The target is an ASCH domain-containing protein from Actinomadura.

Target sequence: MGETLSRSPYIPALTIWQPWAGVIADGYKPVENRYWMTNHTGLLAIHAAANSGTRDDQEHAIALAARLAGLPRSIVQRSMEVRGAVVAVARLTGVCSKSLRMPYGRPLECDCGPWACSGQRHFRLANVRALPEPVPCKGAQKLWQLPDDVHEAILPTAREVLRG

Starting minibinder sequence: GYSLEEIMYDFAIAFRELVDDAQGYSREEIRKKLRELLENAVKKGAKLSEEEIDEFVDELLRAIAIGNGGDIIMEALDKVLEKMRKNNQ

Structure prediction before any mutation:
């Protein structure tokens, strides 16, 4: 009676609309913007939402993401082909709340870069690794728990993120 | 009764919660929730016409759907709050 049980790493997921999930997965967008707070740091699965806006919304978002990333629109547009799936694993290194304001008024400036939205908290991402293949699953709000089969499928990539 | 400041504050807080939760909703669900938020503000005393509500629902929805990289969401919210302020003078 002395066995130490092996434990899989904790990998919560965050659902993000395309093309933003794609530019995160490709290493261009190092910040995700939310109003809510978490104390979680460590592994984070990047889930591309199943939902999308109208074609016009998509074209505007693609143009903006392409400008910020310094990429052709056609490269960013490929992100729209992958939805309803985990696309990458990252390390969530912390949450910047400096830009968060009361409902109105001027937010404080911070160093989170051009992808950071004024007035929101900035979830800082590092060591992002795209999955070799997207892993389909339904998304949820906030940080959520992956189904066991999805968790298992992303473990090799998660281990790469942990190594550095 | 509610003061205009209270109405604006409550609207802004509820809107921020909706933005955070948006990834869990369809576009039509978000549209419905946005309309409910604006209508509730009017019920509390904000002055917005039906035409203004229709326009703001569209603007807020577009901002949510696009805005994860820039100030578009905050700018859309500020437009609504400014209109409430002007209409109640």
């Amino acid at each position: 009676m002395g066995e130490t049980l092996s434990r899989s790493p904790y990998i919560p997921a965050l659902t993000i609309w395309q093309p933003w999930a794609g530019v995160i997965a490709d290493g261009y967008k190092p910040v995700e913007n939310r109003y809510w707070m978490t104390n979680h740091t460590g592994l984070l699965a990047i889930h591309a939402a199943a939902n999308s806006g109208t074609r016009d919304d998509q074209e505007h978002a693609i143009a903006l993401a392409a400008r910020l990333a310094g990429l052709p629109r056609s490269i960013v547009q490929r992100s729209m082909e992958v939805r309803g799936a985990v696309v990458a694993v990252a390390r969530l290194t912390g949450v910047c709340s400096k830009s968060l304001r009361m409902p109105y008024g001027r937010p404080l400036e911070c160093d989170c870069g051009p992808w950071a939205c004024s007035g929101q908290r900035h979830f800082r991402l590092a060591n992002v690794r795209a999955l070799p293949e997207p892993v389909p699953c339904k998304g949820a709000q906030k940080l959520w728990q992956l189904p066991d089969d999805v968790h298992e499928a992303i473990l090799p990539t998660a281990r790469e993120v942990l190594r550095g | 009764g509610y003061s205009l400041e209270e109405i604006m504050y409550d609207f802004a807080i509820a809107f921020r919660e909706l933005v955070d939760d948006a990834q869990g909703y369809s576009r039509e669900e978000i549209r419905k929730k946005l309309r409910e938020l604006l209508e509730n503000a009017v019920k509390k005393g904000a002055k917005l016409s039906e035409e203004e509500i229709d326009e703001f629902v569209d603007e807020l929805l577009r901002a949510i759907a696009i805005g994860n990289g820039g100030d578009i969401i905050m700018e859309a919210l500020d437009k609504v709050l400014e209109k409430m302020r002007k209409n109640n003078q």

All structures and binding effects described here are computed predictions, not measurements.

What does Y9F + N68Q do to the starting design? The binder's Y9 rests against target M102 and P103, while its loop residue N68 touches target W20 and hydrogen-bonds to E32 and N33.

Result: The pair is expected to hurt. F9 makes no lasting contact, and the longer Q68 reaches target K29 but loses the bond to E32. Either change could be responsible, and the starting sequence remains the working design.

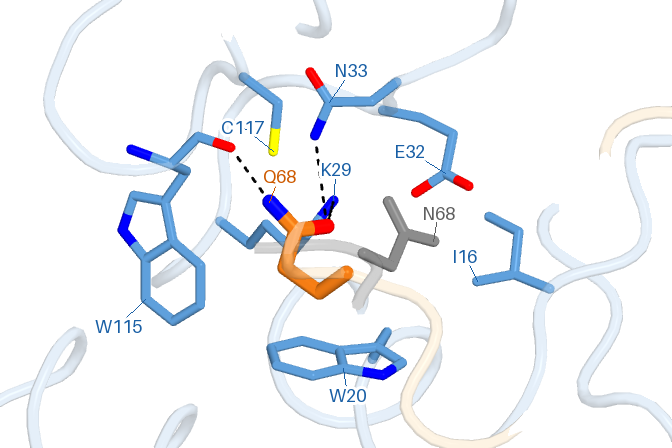
N68Q near target W20, E32 and N33, with the old side chain gray, the new one orange and target residues blue. Each close-up shows one of several predicted models, with close polar atoms joined by dashes; the text goes by what most predictions agree on, which may be fewer bonds.

What if N68Q comes with a different partner, as I13Y + N68Q? The binder's I13, in helix 1, has no persistent contact with the target.

Result: The predicted effect is negative. Y13 finds no partner, and Q68 retains only its contact with target W20. Both variants contain N68Q, suggesting that glutamine fits poorly, though it is never tested alone.

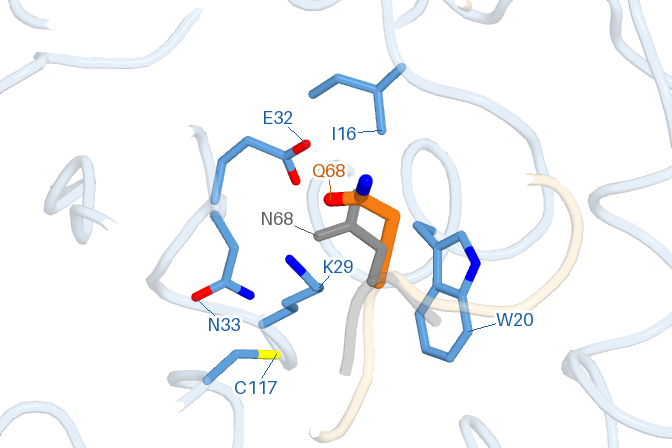
N68Q beside target W20, K29, E32 and N33.

How does R16A + I64R fare? The binder's R16, in helix 1, lies against target Y35, and its I64, in helix 3, against target W17.

Result: This is a large predicted loss, with no reliable binding arrangement. Alanine may be too short to cover Y35, and arginine may put a charge where W17 favors a nonpolar neighbor.

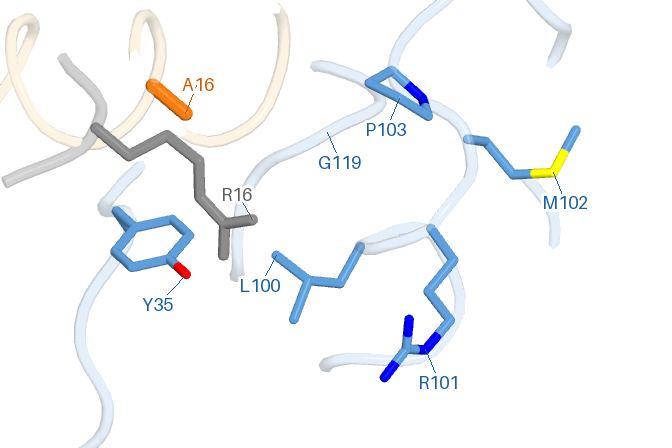
R16A near target Y35, R101 and M102.

What happens with Q23D + R27P? The binder's Q23 touches target T15 and W17. Its R27, in helix 2, meets target T54 and forms a salt bridge with D57.

Result: The modelled interface deteriorates. D23 hydrogen-bonds to target W17 and N51, but P27 only grazes N51 and S52. Proline's short reach and tendency to disrupt helices could explain the loss, as could the cost of burying aspartate.

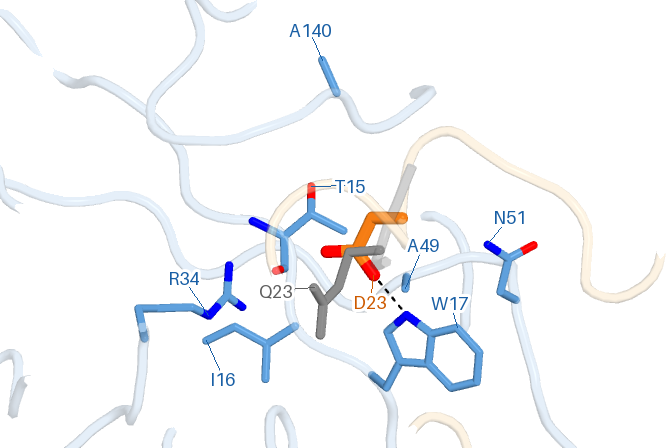
Q23D among target T15, W17 and N51.

What about two changes in helix 1, E5R + A22D? The binder's E5 hydrogen-bonds to target Y104, and its A22 sits against target W17.

Result: The variant badly underperforms in silico and cannot be placed on the target with confidence. A carboxylate pressed against tryptophan is a plausible cause, though the charge reversal at position 5 may contribute.

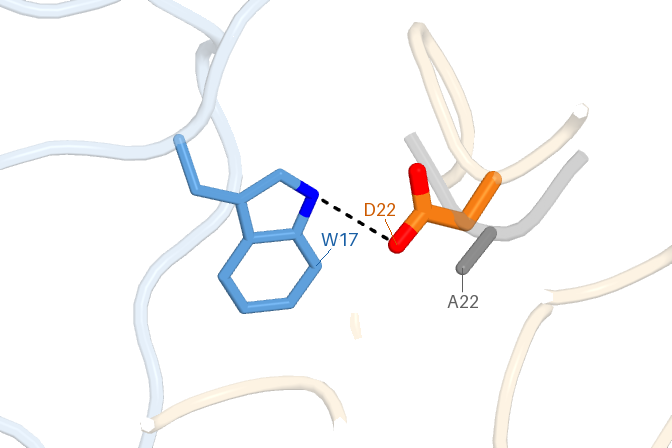
A22D next to target W17.

How does R16L + R27Y compare? It replaces the binder arginines that contact target Y35 and the T54/D57 patch, respectively.

Result: The predicted effect is negative. L16 still covers Y35, while Y27 lies along target G53 and T54 and hydrogen-bonds to D57. With the main partners retained, the contacts offer no clear explanation.

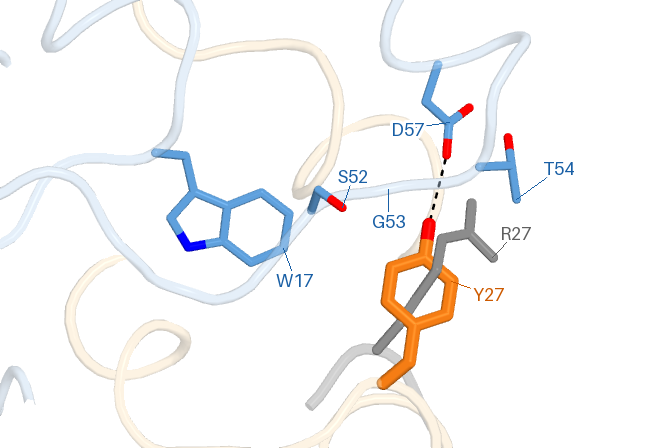
R27Y beside target G53, T54 and D57.

What follows from R62H + M74E? The binder's R62, in helix 3, forms salt bridges with target D56 and D57 and a hydrogen bond with H60. Its M74, in helix 4, touches target R101, P107, S118 and G119.

Result: The modelled interface improves, and this becomes the working design. H62 nestles against target D57 and H60, hydrogen-bonding to both. E74 hydrogen-bonds to target Y35 and touches Y104. A compact ring and a new polar anchor may suit these surfaces, but their contributions cannot be separated.

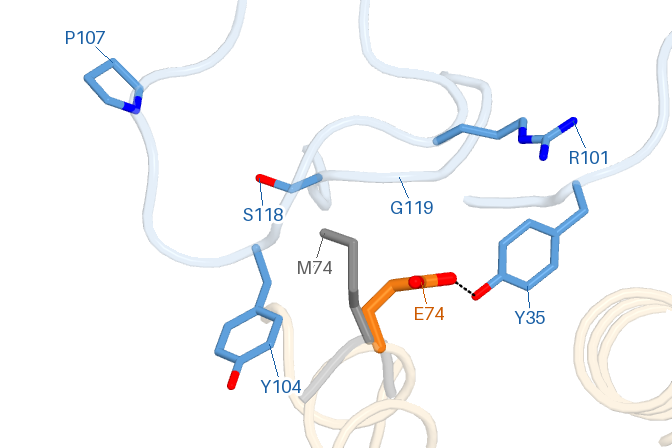
M74E near target Y35, R101 and Y104.

What do two histidines, N68H + D71H, do? In the working design, N68 touches target W20 and hydrogen-bonds to K29, E32 and N33. The binder's D71 touches target Y104 and bonds to G105 and S118.

Result: The predicted effect is neutral, and the pair is not kept. H68 rests on target N33 and C117, while H71 merely brushes C117 and S118. The original hydrogen bonds appear replaceable.

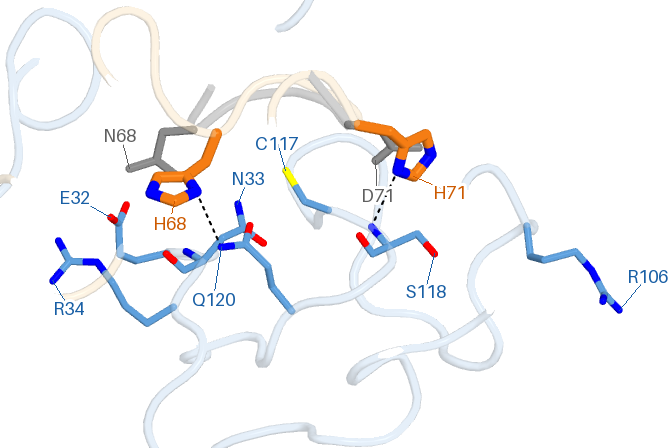
N68H + D71H near target N33, C117 and S118.

How does G67Q + N68F play out in the same loop? The binder's G67 only skims target C117, and its N68 makes the polar contacts just described.

Result: The variant performs about equally in silico and is set aside. Q67 reaches target W17, and F68 settles among target W20, L64, L68, W115 and C117. Nonpolar burial may compensate for the side-chain hydrogen bonds given up.

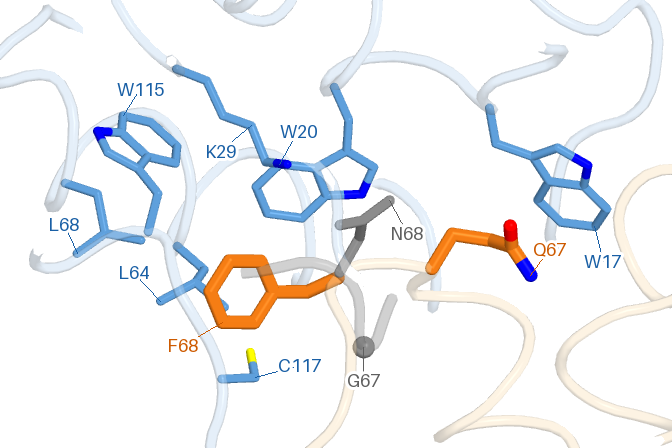
G67Q + N68F among target W17, W20, L64, L68 and W115.

What happens when arginine returns in H62R + I66A? The binder's H62 bonds to target D57 and H60, and its I66 lies across D57, H60 and A61.

Result: This is a predicted loss. R62 holds no stable contact, so its earlier salt bridges do not return, and A66 no longer reaches D57. Helix 3 probably sits less snugly on this target helix.

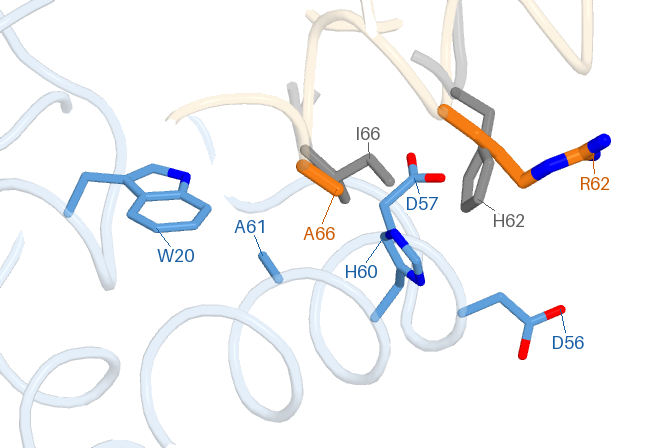
H62R + I66A facing target D57, H60 and A61.

What is the effect of G24I + F56L? The binder's G24, at the end of helix 1, hardly meets target Q141. Its F56, in helix 3, has no regular target contact.

Result: The pair is expected to help and joins the working design. I24 covers target T15, A140 and Q141, and binder R16 and Q23 gain hydrogen bonds to target M102 and W17, respectively. Filling the space beside glycine is the likely benefit, although L56, still without target contacts, could act through the binder's fold.

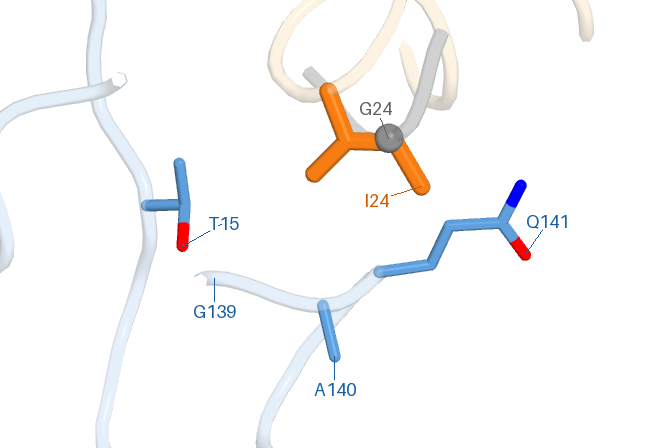
G24I against target T15, A140 and Q141.

How do the amides of D21N + I24Q compare? The binder's D21 touches target Q141, which its I24 also covers, along with T15 and A140.

Result: The variant underperforms in silico. N21 makes only glancing contacts, and Q24 hydrogen-bonds to Q141 but leaves T15 and A140. This suggests that nonpolar coverage is worth more here than a hydrogen bond, though D21N may share the blame.

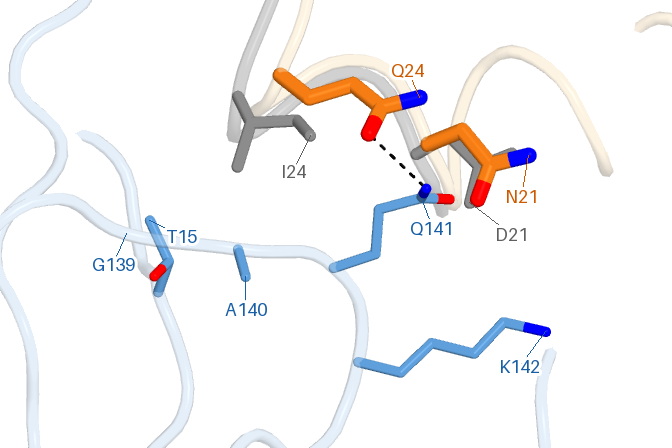
D21N + I24Q near target T15, A140 and Q141.

Does Q23T + R27H make a difference? The binder's Q23 now touches target T15, W17 and R34 and hydrogen-bonds to W17. Its R27 still meets T54 and pairs with D57.

Result: Little change is predicted, so the working design stands. T23 bonds to the backbone of target T15 and contacts I16 and W17, while H27 keeps only T54. The salt bridge seems dispensable, at least alongside T23.

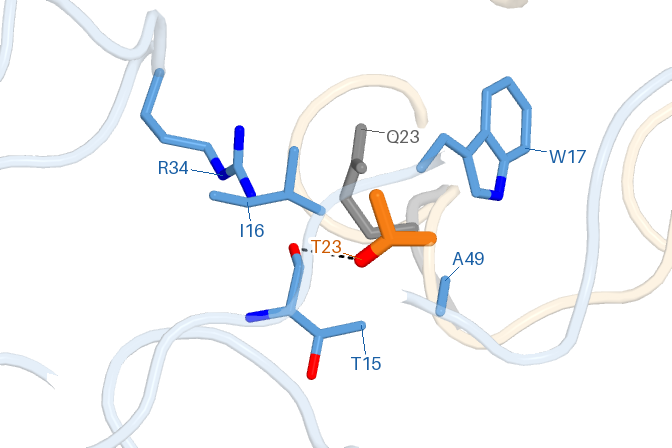
Q23T beside target T15, I16 and W17.

What comes of I64Y + N68S? The binder's I64 leans on target W17, and its N68 touches W20 and bonds to K29, E32 and N33.

Result: The modelled interface deteriorates. Y64 still meets W17, and S68 bonds to the same three partners, partly through its backbone. Some helix 1 contacts fade, perhaps because the bulkier tyrosine shifts the binder, but the cause is uncertain.

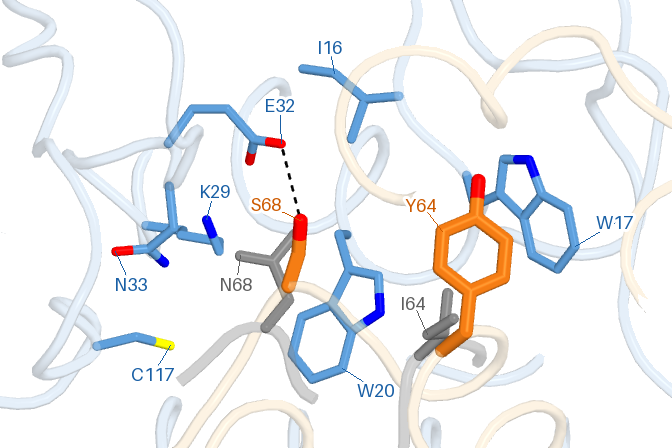
I64Y + N68S near target W17, W20, E32 and N33.

What do the aromatic rings of D20F + Q23Y bring? The binder's D20 lies against target Y35 and W36 and hydrogen-bonds to their backbone. Its Q23 sits by target T15, W17 and R34.

Result: The predicted effect is strongly negative, and no dependable bound structure emerges. Phenylalanine cannot accept aspartate's hydrogen bonds, and either ring may crowd this closely fitted region.

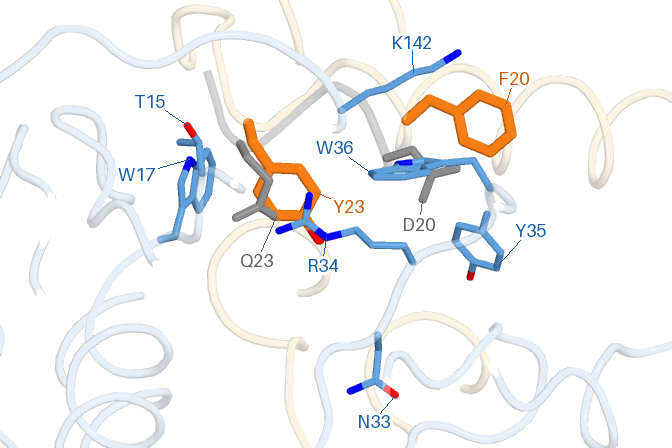
D20F + Q23Y near target W17, R34, Y35 and W36.

How does G70Q + I73W fare? The binder's loop residue G70 makes a backbone-to-backbone hydrogen bond with target S118, and its I73 scarcely touches target Y35.

Result: The pair is expected to hurt. Q70 meets target L64 and loses the S118 bond, while W73 contacts target Y35 and Q120. The added bulk may displace the loop, or the loop may depend on glycine's flexibility.

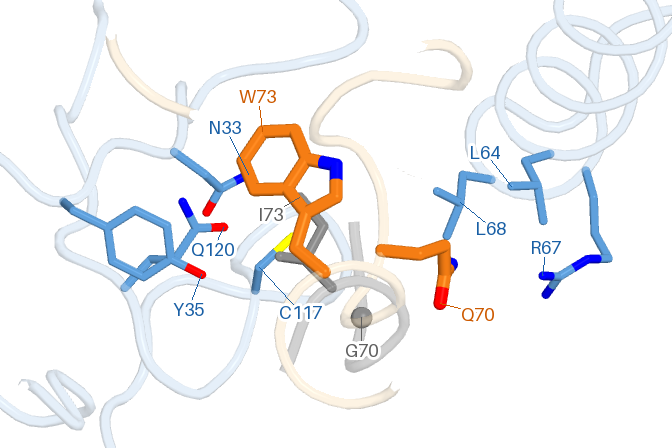
G70Q + I73W near target Y35, L64 and Q120.

The best design overall carries G24I + F56L + R62H + M74E. It represents a large predicted gain over the start, with a confidently modelled interface.

Final sequence: GYSLEEIMYDFAIAFRELVDDAQIYSREEIRKKLRELLENAVKKGAKLSEEEIDELVDELLHAIAIGNGGDIIEEALDKVLEKMRKNNQ

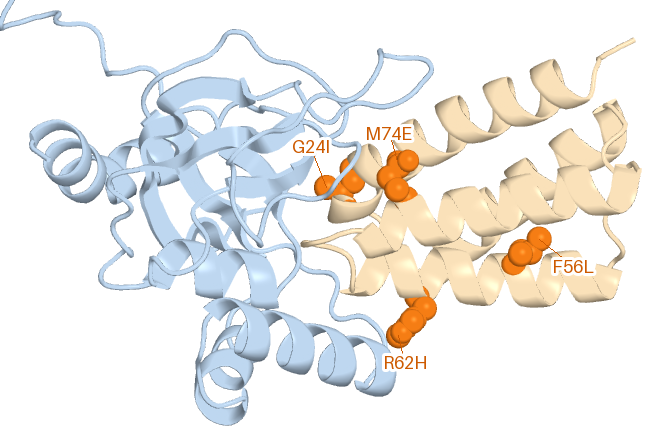
The final complex, with the target pale blue, the binder pale orange and side chains that differ from the start as orange spheres.

The predictions favor a binder that covers the target's aromatic residues and bonds to its exposed backbone. Around target W17, they favor aliphatic side chains at binder positions 30 and 64, with glutamine or threonine at 23. Target Y35 is covered by binder R16 and V19, while an acceptor, D20, holds the backbone of Y35 and W36. Nonpolar I24 covers target T15, A140 and Q141.

On the target helix bearing D57 and H60, the preferred combination is a compact polar ring at binder position 62 and a branched hydrophobe at 66. Acidic binder residues E74 and D78 pair with target R101, and G70 bonds to target S118. Binder position 68 can make polar or aromatic contacts, although histidine and phenylalanine bring no predicted gain in the pairs tried.

Because every change comes with a partner, the cautions are provisional. The predictions disfavor new charges at binder positions 22 and 64, aromatic bulk at 20 and 23, trimming 16 or 66 to alanine, proline at 27, glutamine at 24 or 68, and enlarging 70 and 73 together.